# Nanobody design against a Phascolarctobacterium phage replisome organizer protein

The target was the phage replisome organizer N-terminal domain-containing protein from Phascolarctobacterium.

Target sequence: MKDEKIHLVLHPDFFKQLKVKKMLRLPYGDKYLVIYIKMMLLAGKNDGYLKYDCKQEEFVEYLSLDLDESTNMVAEVLTFLLTNELAETHGKTAYLNGATYIGDNICSKETENKQ

Starting nanobody, numbered sequentially along the chain: QVQLQESGGGLVQAGGSLRLSCAASGSSGPIYLMGWYRQAPGKEREFVAGITYSRVPEYADSVKGRFTISRDNAKNTVYLQMNSLKPEDTAVYYCAVYQIGVSSSSSSSNLLTEYWGQGTQVTVSS

Co-folded model of the target and the binder:
């Protein structure tokens, strides 16, 4: 099985998004952002989805273990993302909106468009 | 299922104060976000204030400095202290709470579950 070579792409305007600005104004906003980026990196292995083969009430615990973050903080961040349309749910899955990934073409910069 | 009991609304003169309460019962886990919305006649429902389980508050710009949100995690109760009330604050105030990853008997359950109160009237006379 091939190793995954998935890279998260943050657009230069990432920090200009109003919901990201809203996140960073919170007292622990820097920590929220770190957890959000960890979630996007993790979801890159599954096309932007966070999914676990578990009971619905176990989802946040499994996610917090993968992120190496506290369960309560992960739950708070996920709640923020879902209530601010930075994520959506589909049953027992969470999809991270707007995350962009590139695959095995890491070194093909000479063939990329300007942005 | 979570049930919400709101209280504390009523009639008050401009410049006065009210304290709203919303008690959540029937929860099988932490309530990670609790808050208040309001709706005046003929207007869309708008966010007023919210508070996380870690007690991190958020306020709409129109109420900052006048309203204070707090919560008691042992009682699963959220409070809204409303000071320096203006006629523009007249609305039905709704409590809302959010849970993540709770068991549901619904066949279409999602990770985010949202519960709403029935609303309590706040009227500020000039």
């Amino acid at each position: 099985m091939k190793d995954e070579k998935i890279h998260l792409v943050l657009h230069p305007d990432f920090f200009k998004q109003l919901k990201v600005k809203k996140m960073l104004r919170l007292p622990y906003g820097d920590k929220y952002l770190v957890i959000y980026i960890k979630m996007m990196l993790l979801a890159g292995k599954n096309d932007g989805y966070l999914k676990y083969d578990c009971k619905q009430e176990e989802f946040v615990e499994y996610l917090s273990l993968d992120l190496d973050e506290s369960t309560n903080m992960v739950a708070e961040v996920l709640t923020f993302l879902l209530t601010n349309e930075l994520a959506e749910t589909h049953g027992k899955t969470a999809y991270l909106n707007g995350a962009t990934y590139i695959g095995d073409n890491i070194c093909s910069k000479e063939t990329e468009n300007k942005q | 299922q979570v049930q919400l009991q709101e209280s504390g609304g009523g009639l008050v003169q401009a410049g006065g104060s009210l304290r709203l309460s919303c008690a959540a019962s029937g929860s099988s886990g932490p309530i990670y976000l609790m808050g208040w919305y309001r709706q005046a006649p003929g207007k869309e429902r708008e966010f007023v204030a919210g508070i996380t389980y870690s007690r991190v508050p958020e306020y709409a710009d129109s109420v900052k400095g006048r309203f204070t949100i707090s919560r008691d995690n042992a009682k699963n109760t959220v409070y809204l202290q409303m000071n320096s009330l203006k006629p523009e604050d007249t609305a039905v105030y709704y409590c809302a709470v959010y849970q993540i990853g709770v068991s549901s008997s619904s066949s279409s359950s999602n990770l985010l579950t949202e519960y709403w109160g029935q609303g309590t009237q706040v009227t500020v006379s000039s």

All structures and binding effects here were computed, not measured.

## CDR3 and CDR1

Trial 1 changed Gly101 to Asn and Ser109 to Thr in CDR3, and the modelled interaction got weaker. Gly101 had made a backbone hydrogen bond with target Glu57, and Ser109 had bonded to target Gln56. Neither replacement kept its bond, the nanobody shifted, and its Asn110 lost a bond to target Gly91. The starting design remained the current lead.

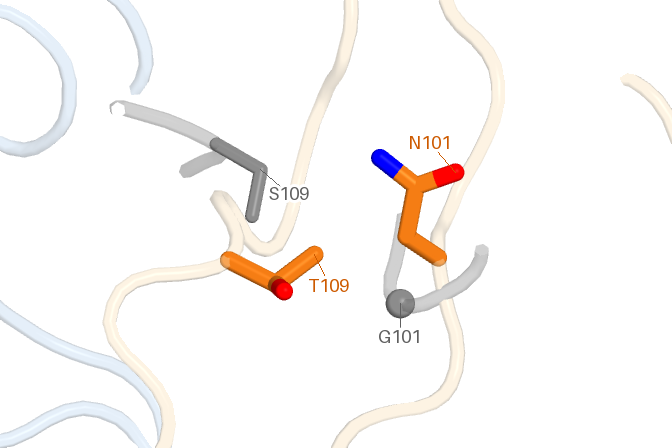
Gly101 to Asn and Ser109 to Thr, with the old binder overlaid on the new pose, old side chains gray and new ones orange; target residues, blue in the close-ups, are too distant to appear here. Only one of the repeated predictions is pictured each time, with dashes for its possible hydrogen bonds; the discussion ignores those that don't recur across predictions.

Trial 2, Leu33 to Ile in CDR1 with Asn110 to Arg in CDR3, was disfavored by the calculation. The nanobody took a different pose, with Ile33 against target Thr71 rather than Thr79 and Thr83. Arg110 only grazed the target, where Asn had hydrogen-bonded to Gln56 and Gly91. The long arginine may have suited that site poorly, though either change could have moved the binder.

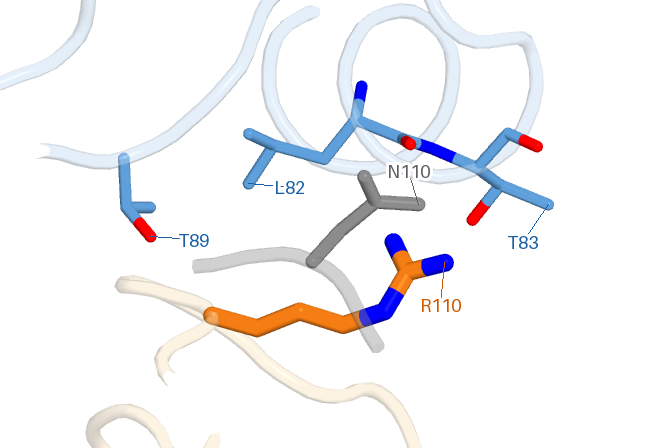
Asn110 to Arg near target Leu82, Thr83 and Thr89, with the old binder overlaid on the new pose.

## CDR2 and accompanying CDR3 positions

In trial 3, Thr52 to Met and Val56 to Ile, both in CDR2, made the modelled interaction stronger. Thr52 had made little contact, whereas the longer Met reached target Phe80. Ile56 kept valine's contact with target Pro27 and added Leu26. Both changes plausibly covered more nonpolar surface, and the pair entered the current lead.

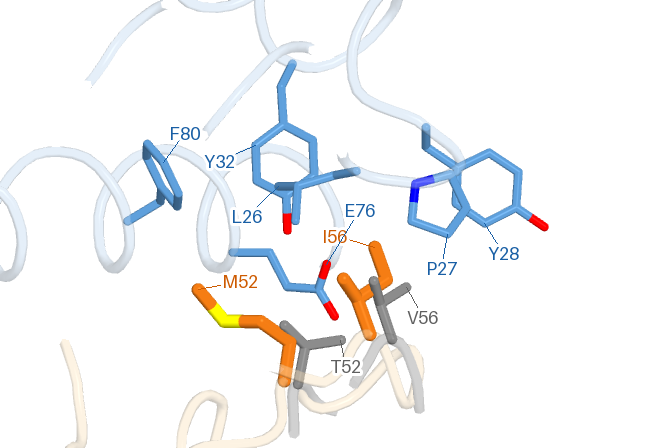
Val56 to Ile and Thr52 to Met beside target Leu26, Pro27, Tyr28, Tyr32, Glu76 and Phe80.

Trial 4 changed Tyr53 to Arg and Asn110 to Asp, a combination the calculation favored. Arg53 kept a backbone bond to target Glu76 and hydrogen-bonded to target Asn72, which the binder's Tyr32 released. Asp110, close to Asn in size, preserved the bonds to target Gln56 and Gly91 and added one to Thr89, although that did not persist in later models. Either change could explain the gain, and both were carried forward.

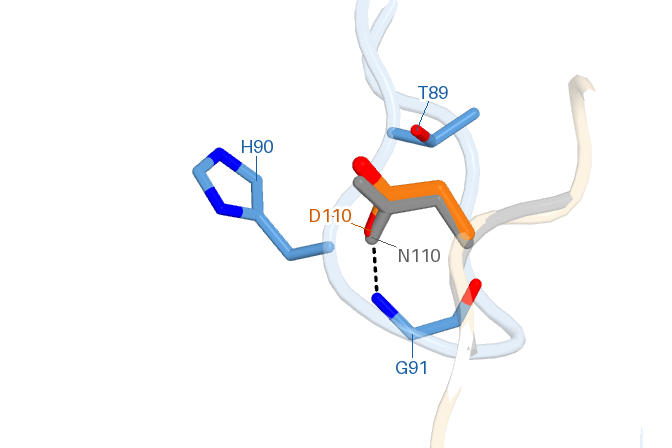
Asn110 to Asp beside target Thr89, His90 and Gly91.

With Glu58 to Asn and Thr113 to Ser in trial 5, the modelled interaction got stronger. Asn58 stayed against target Leu26 but gave up glutamate's salt bridge to Lys22, and binder position 113 had no stable contact in either form. The contacts did not explain the gain, but the salt bridge appeared dispensable. This variant became the current lead.

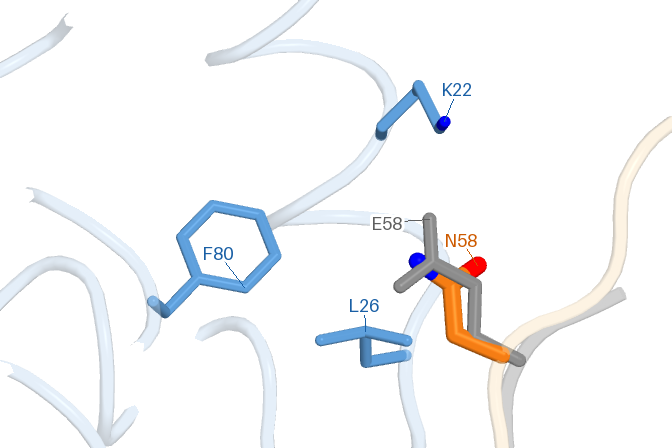
Glu58 to Asn near target Lys22, Leu26 and Phe80.

Trial 6 returned Arg53 to Tyr and Ile56 to Val, and was disfavored by the calculation. Tyr53 rested against target Asn72 without arginine's hydrogen bonds to Asn72 and Glu76, although the binder's Tyr32 regained its bond to Asn72. In the current lead, Ile56 spanned target Leu26, Pro27, Tyr28 and Tyr32; the shorter Val no longer reached that last ring. Both reversions were dropped.

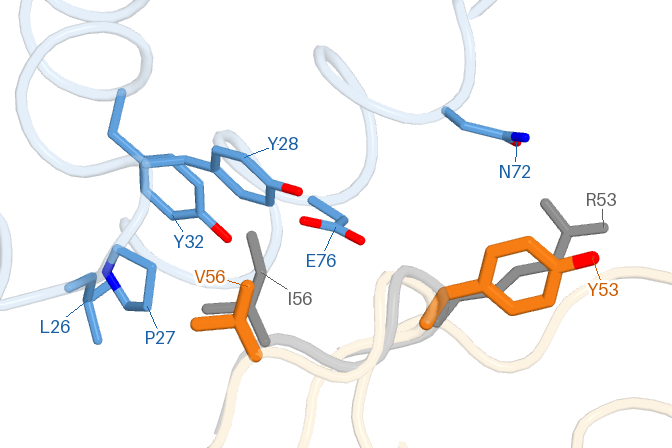
Ile56 to Val and Arg53 to Tyr with target Leu26, Pro27, Tyr28, Tyr32, Asn72 and Glu76.

## The CDR3 loop and the contacts around target Glu76

Trial 7 changed Ile100 to Pro and Ser109 to Pro in CDR3, and the modelled interaction became much weaker. No reliable binding position emerged. Ile100 had nestled against target Val60, Leu78 and Thr79, while Ser109 by now only skimmed the surface. Proline is shorter than isoleucine and restricts the backbone, so lost nonpolar contact, a distorted loop or both may have been responsible.

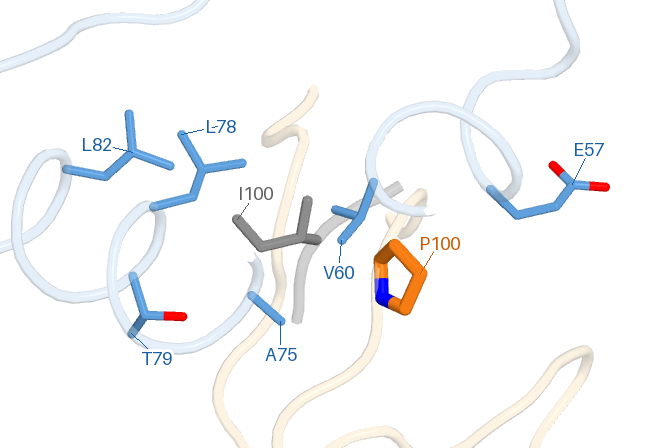
Ile100 to Pro among target Glu57, Val60, Ala75, Leu78, Thr79 and Leu82.

The calculation disfavored trial 8, Arg53 to Tyr with Ser109 to Asn. Tyr53 kept the backbone bond to target Glu76, but the bond to target Asn72 again passed to the binder's Tyr32. Binder Ile56 and Ile100 lost contact with target Tyr28 and Leu78, respectively. Asn109 was as peripheral as Ser, so the evidence leaned toward a preference for Arg53 without isolating it.

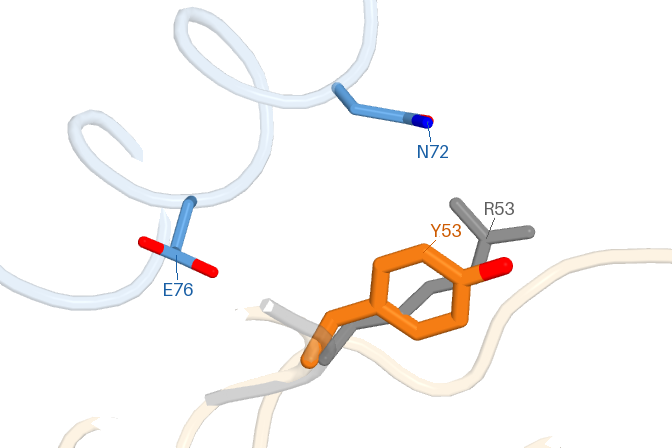
Arg53 to Tyr beside target Asn72 and Glu76.

Trial 9, Met52 to His and Arg53 to His, left the modelled interaction far weaker. His52 hydrogen-bonded to target Tyr32 but lost methionine's contact with Phe80, and His53 made neither of arginine's bonds. Binder Lys64 also came near the like-charged target Arg25. The rings seemed to be poor substitutes for long, flexible side chains here.

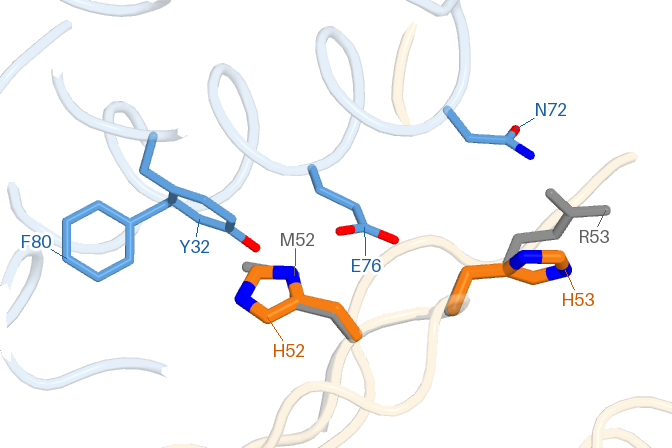
Met52 to His and Arg53 to His with target Tyr32, Asn72, Glu76 and Phe80.

In trial 10, Ser54 to Thr with Asp110 to Leu was strongly disfavored by the calculation. The complex could not be modelled with confidence, so only the old contacts offered clues. Ser54 had bonded to target Glu76 through both backbone and side chain, and Asp110 had bonded to target Gln56 and Gly91. Thr retains a hydroxyl, whereas Leu's side chain cannot hydrogen-bond, making it a plausible but unproven cause.

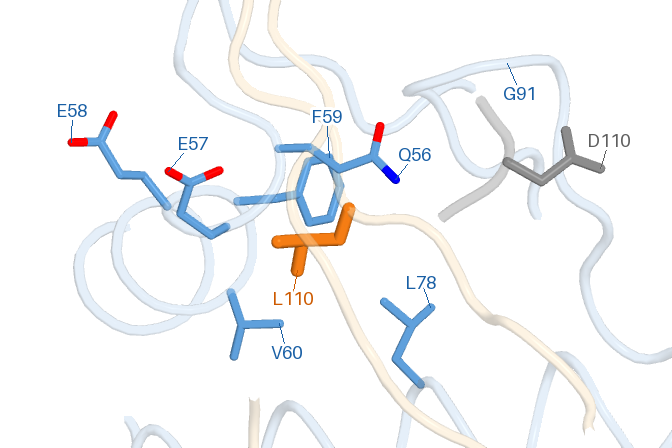
Asp110 to Leu, overlaid on the earlier pose, near target Gln56, Glu57, Phe59 and Gly91.

## The CDR2 flank near target Leu26

Trial 11 changed Asn58 to Ala and Ser107 to Ala, and the modelled interaction was essentially unchanged. Ala58 retained only a faint contact with target Leu26, and binder position 107 had no lasting contact before or after. Neither side chain appeared to contribute much. The current lead kept Asn58 and Ser107.

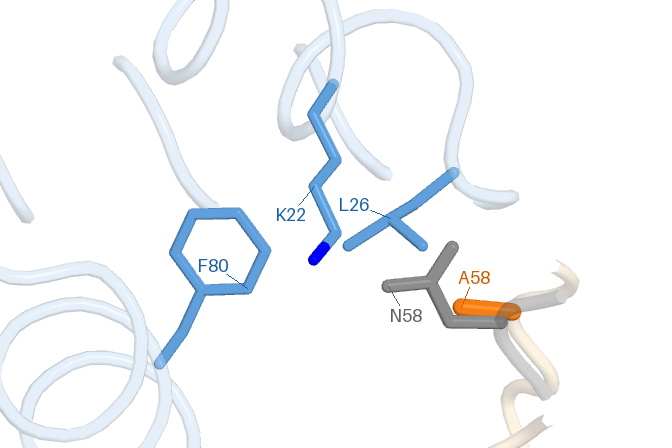
Asn58 to Ala near target Lys22, Leu26 and Phe80.

Ile56 to Asn and Gly101 to Thr, in trial 12, made the modelled interaction much weaker. Asn56 hydrogen-bonded to target Tyr32 but lost Tyr28, placing a polar amide on a largely nonpolar patch. Thr101 touched target Phe59 and Val60 yet lost the backbone bond to Glu57, as Asn101 had earlier. Glycine may allow a loop shape that larger residues hinder. Binder Arg53 also lost its bond to target Glu76, and binder Lys64 approached target Arg25.

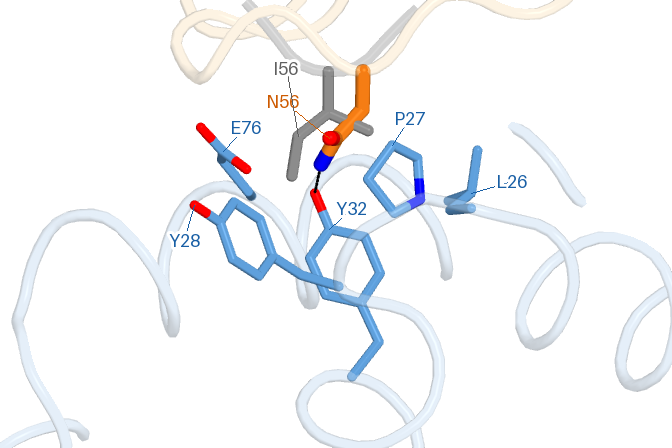
Ile56 to Asn beside target Leu26, Pro27, Tyr28, Tyr32 and Glu76.

## The CDR2 tip and the CDR3 anchors

Trial 13 combined Ser54 to Thr with Ser109 to Pro and was heavily disfavored by the calculation. Thr54 kept serine's bonds to target Glu76, and Pro109 stayed peripheral, but binder Arg53 lost its bond to target Asn72. These modest differences did not account for so large a drop. Crowding from the extra methyl group or a stiffened CDR3 were possible causes.

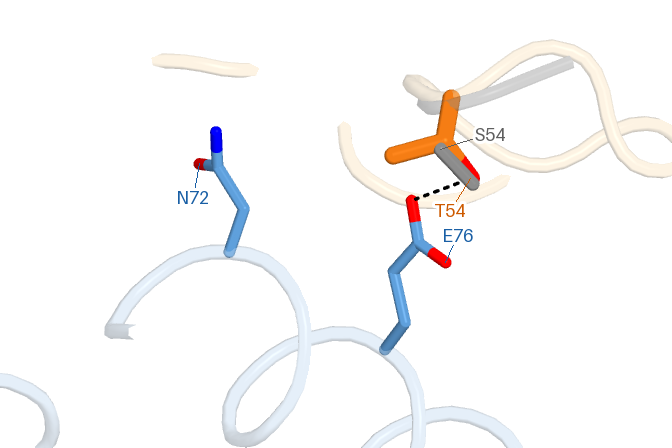
Ser54 to Thr beside target Asn72 and Glu76.

For trial 14, Arg53 to Tyr and Ile100 to Pro, the modelled interaction was far weaker. The calculation found no dependable placement for the nanobody. Tyr53 had been compatible with a defined complex in earlier designs, whereas neither Pro100 variant gave one. This pointed toward a need for Ile100 against target Val60, Leu78 and Thr79.

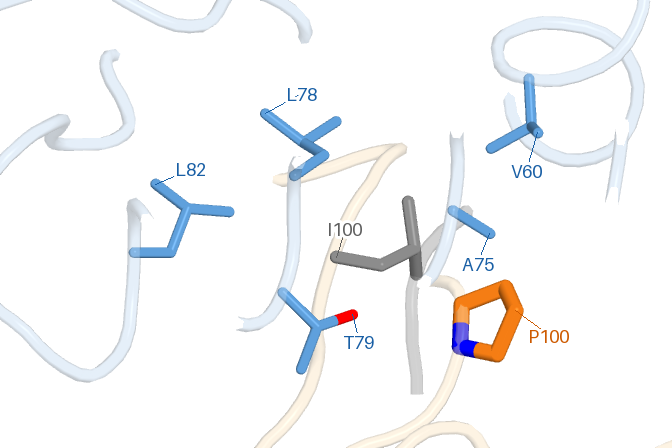
Ile100 to Pro, overlaid on the earlier pose, near target Val60, Ala75, Leu78, Thr79 and Leu82.

The calculation strongly disfavored Ser54 to Val with Ser108 to Lys in trial 15. Val54, which lacks a hydroxyl, leaned on target Glu76 without hydrogen-bonding to it. Binder Arg53 lost its bonds as well, as did Gly101. Binder position 108 made no consistent contact either way, so disruption around Glu76 was the likelier explanation.

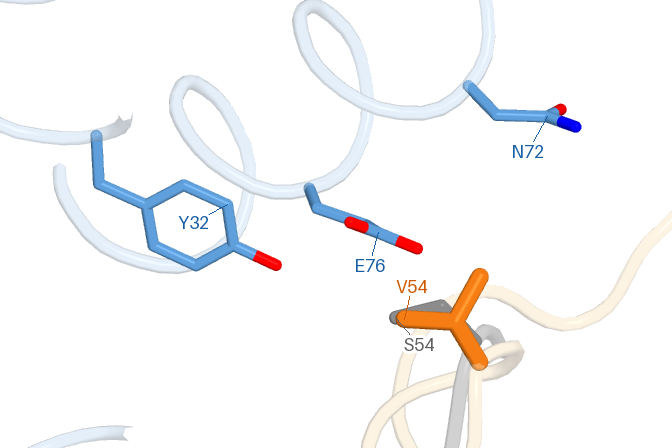
Ser54 to Val with target Tyr32, Asn72 and Glu76.

Trial 16 changed Leu33 to Phe and Asp110 to Ile, and the modelled interaction weakened sharply. No trustworthy complex was obtained. Phe may have been too bulky where Leu33 met target Thr79 and Thr83, and Ile removed the polar side chain beside target Gly91. Neither effect was tested alone.

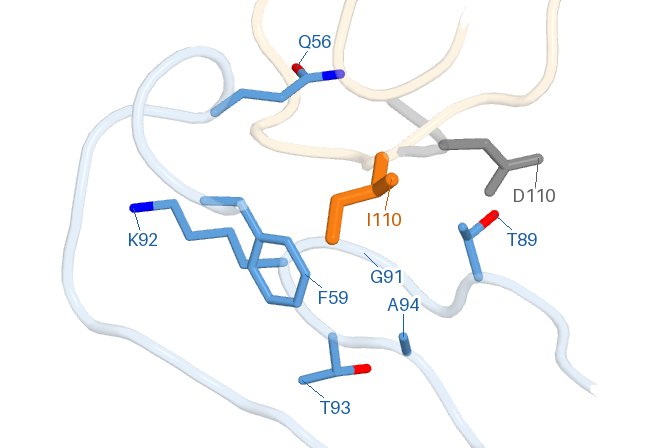
Asp110 to Ile near target Gln56, Phe59, Thr89, Gly91 and Lys92.

## The whole interface

The best design was the one from trial 5, carrying Met52, Arg53, Ile56, Asn58, Asp110 and Ser113. Its modelled interaction was much stronger than the starting nanobody's, and its interface was predicted with confidence.

Final sequence: QVQLQESGGGLVQAGGSLRLSCAASGSSGPIYLMGWYRQAPGKEREFVAGIMRSRIPNYADSVKGRFTISRDNAKNTVYLQMNSLKPEDTAVYYCAVYQIGVSSSSSSSDLLSEYWGQGTQVTVSS

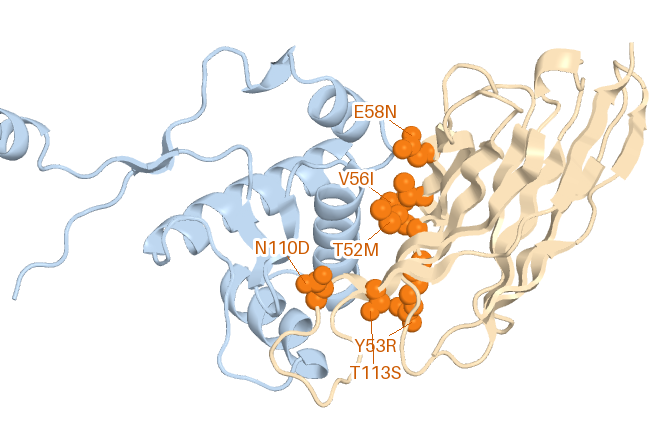
The final complex, with the target pale blue, the binder pale orange and side chains that differ from the start as orange spheres.

In CDR2, the predictions favored a long nonpolar Met52 reaching target Phe80, and Ile56 covering target Leu26, Pro27, Tyr28 and Tyr32. Between them, they favored hydrogen bonding: Arg53 to target Asn72 and Glu76, and a small hydroxyl-bearing Ser54 to Glu76. Binder position 58 did not need a negative charge.

In CDR3, they favored nonpolar Ile100 against target Val60, Leu78 and Thr79, Gly101 with its backbone bonded to target Glu57, and a short polar Asp110 beside target Gln56 and Gly91. Binder Leu33 covered target Thr79 and Thr83. Binder Tyr32, Tyr98, Val102, Leu111 and Leu112 also contacted the target but were never varied.

The calculations argued against proline at binder positions 100 and 109, histidines at 52 and 53, Tyr53, β-branched residues at 54, Asn56, replacing Leu33 or Gly101, and long or nonpolar side chains at 110. Because every change was tried in a pair, these predicted preferences were inferences rather than isolated effects.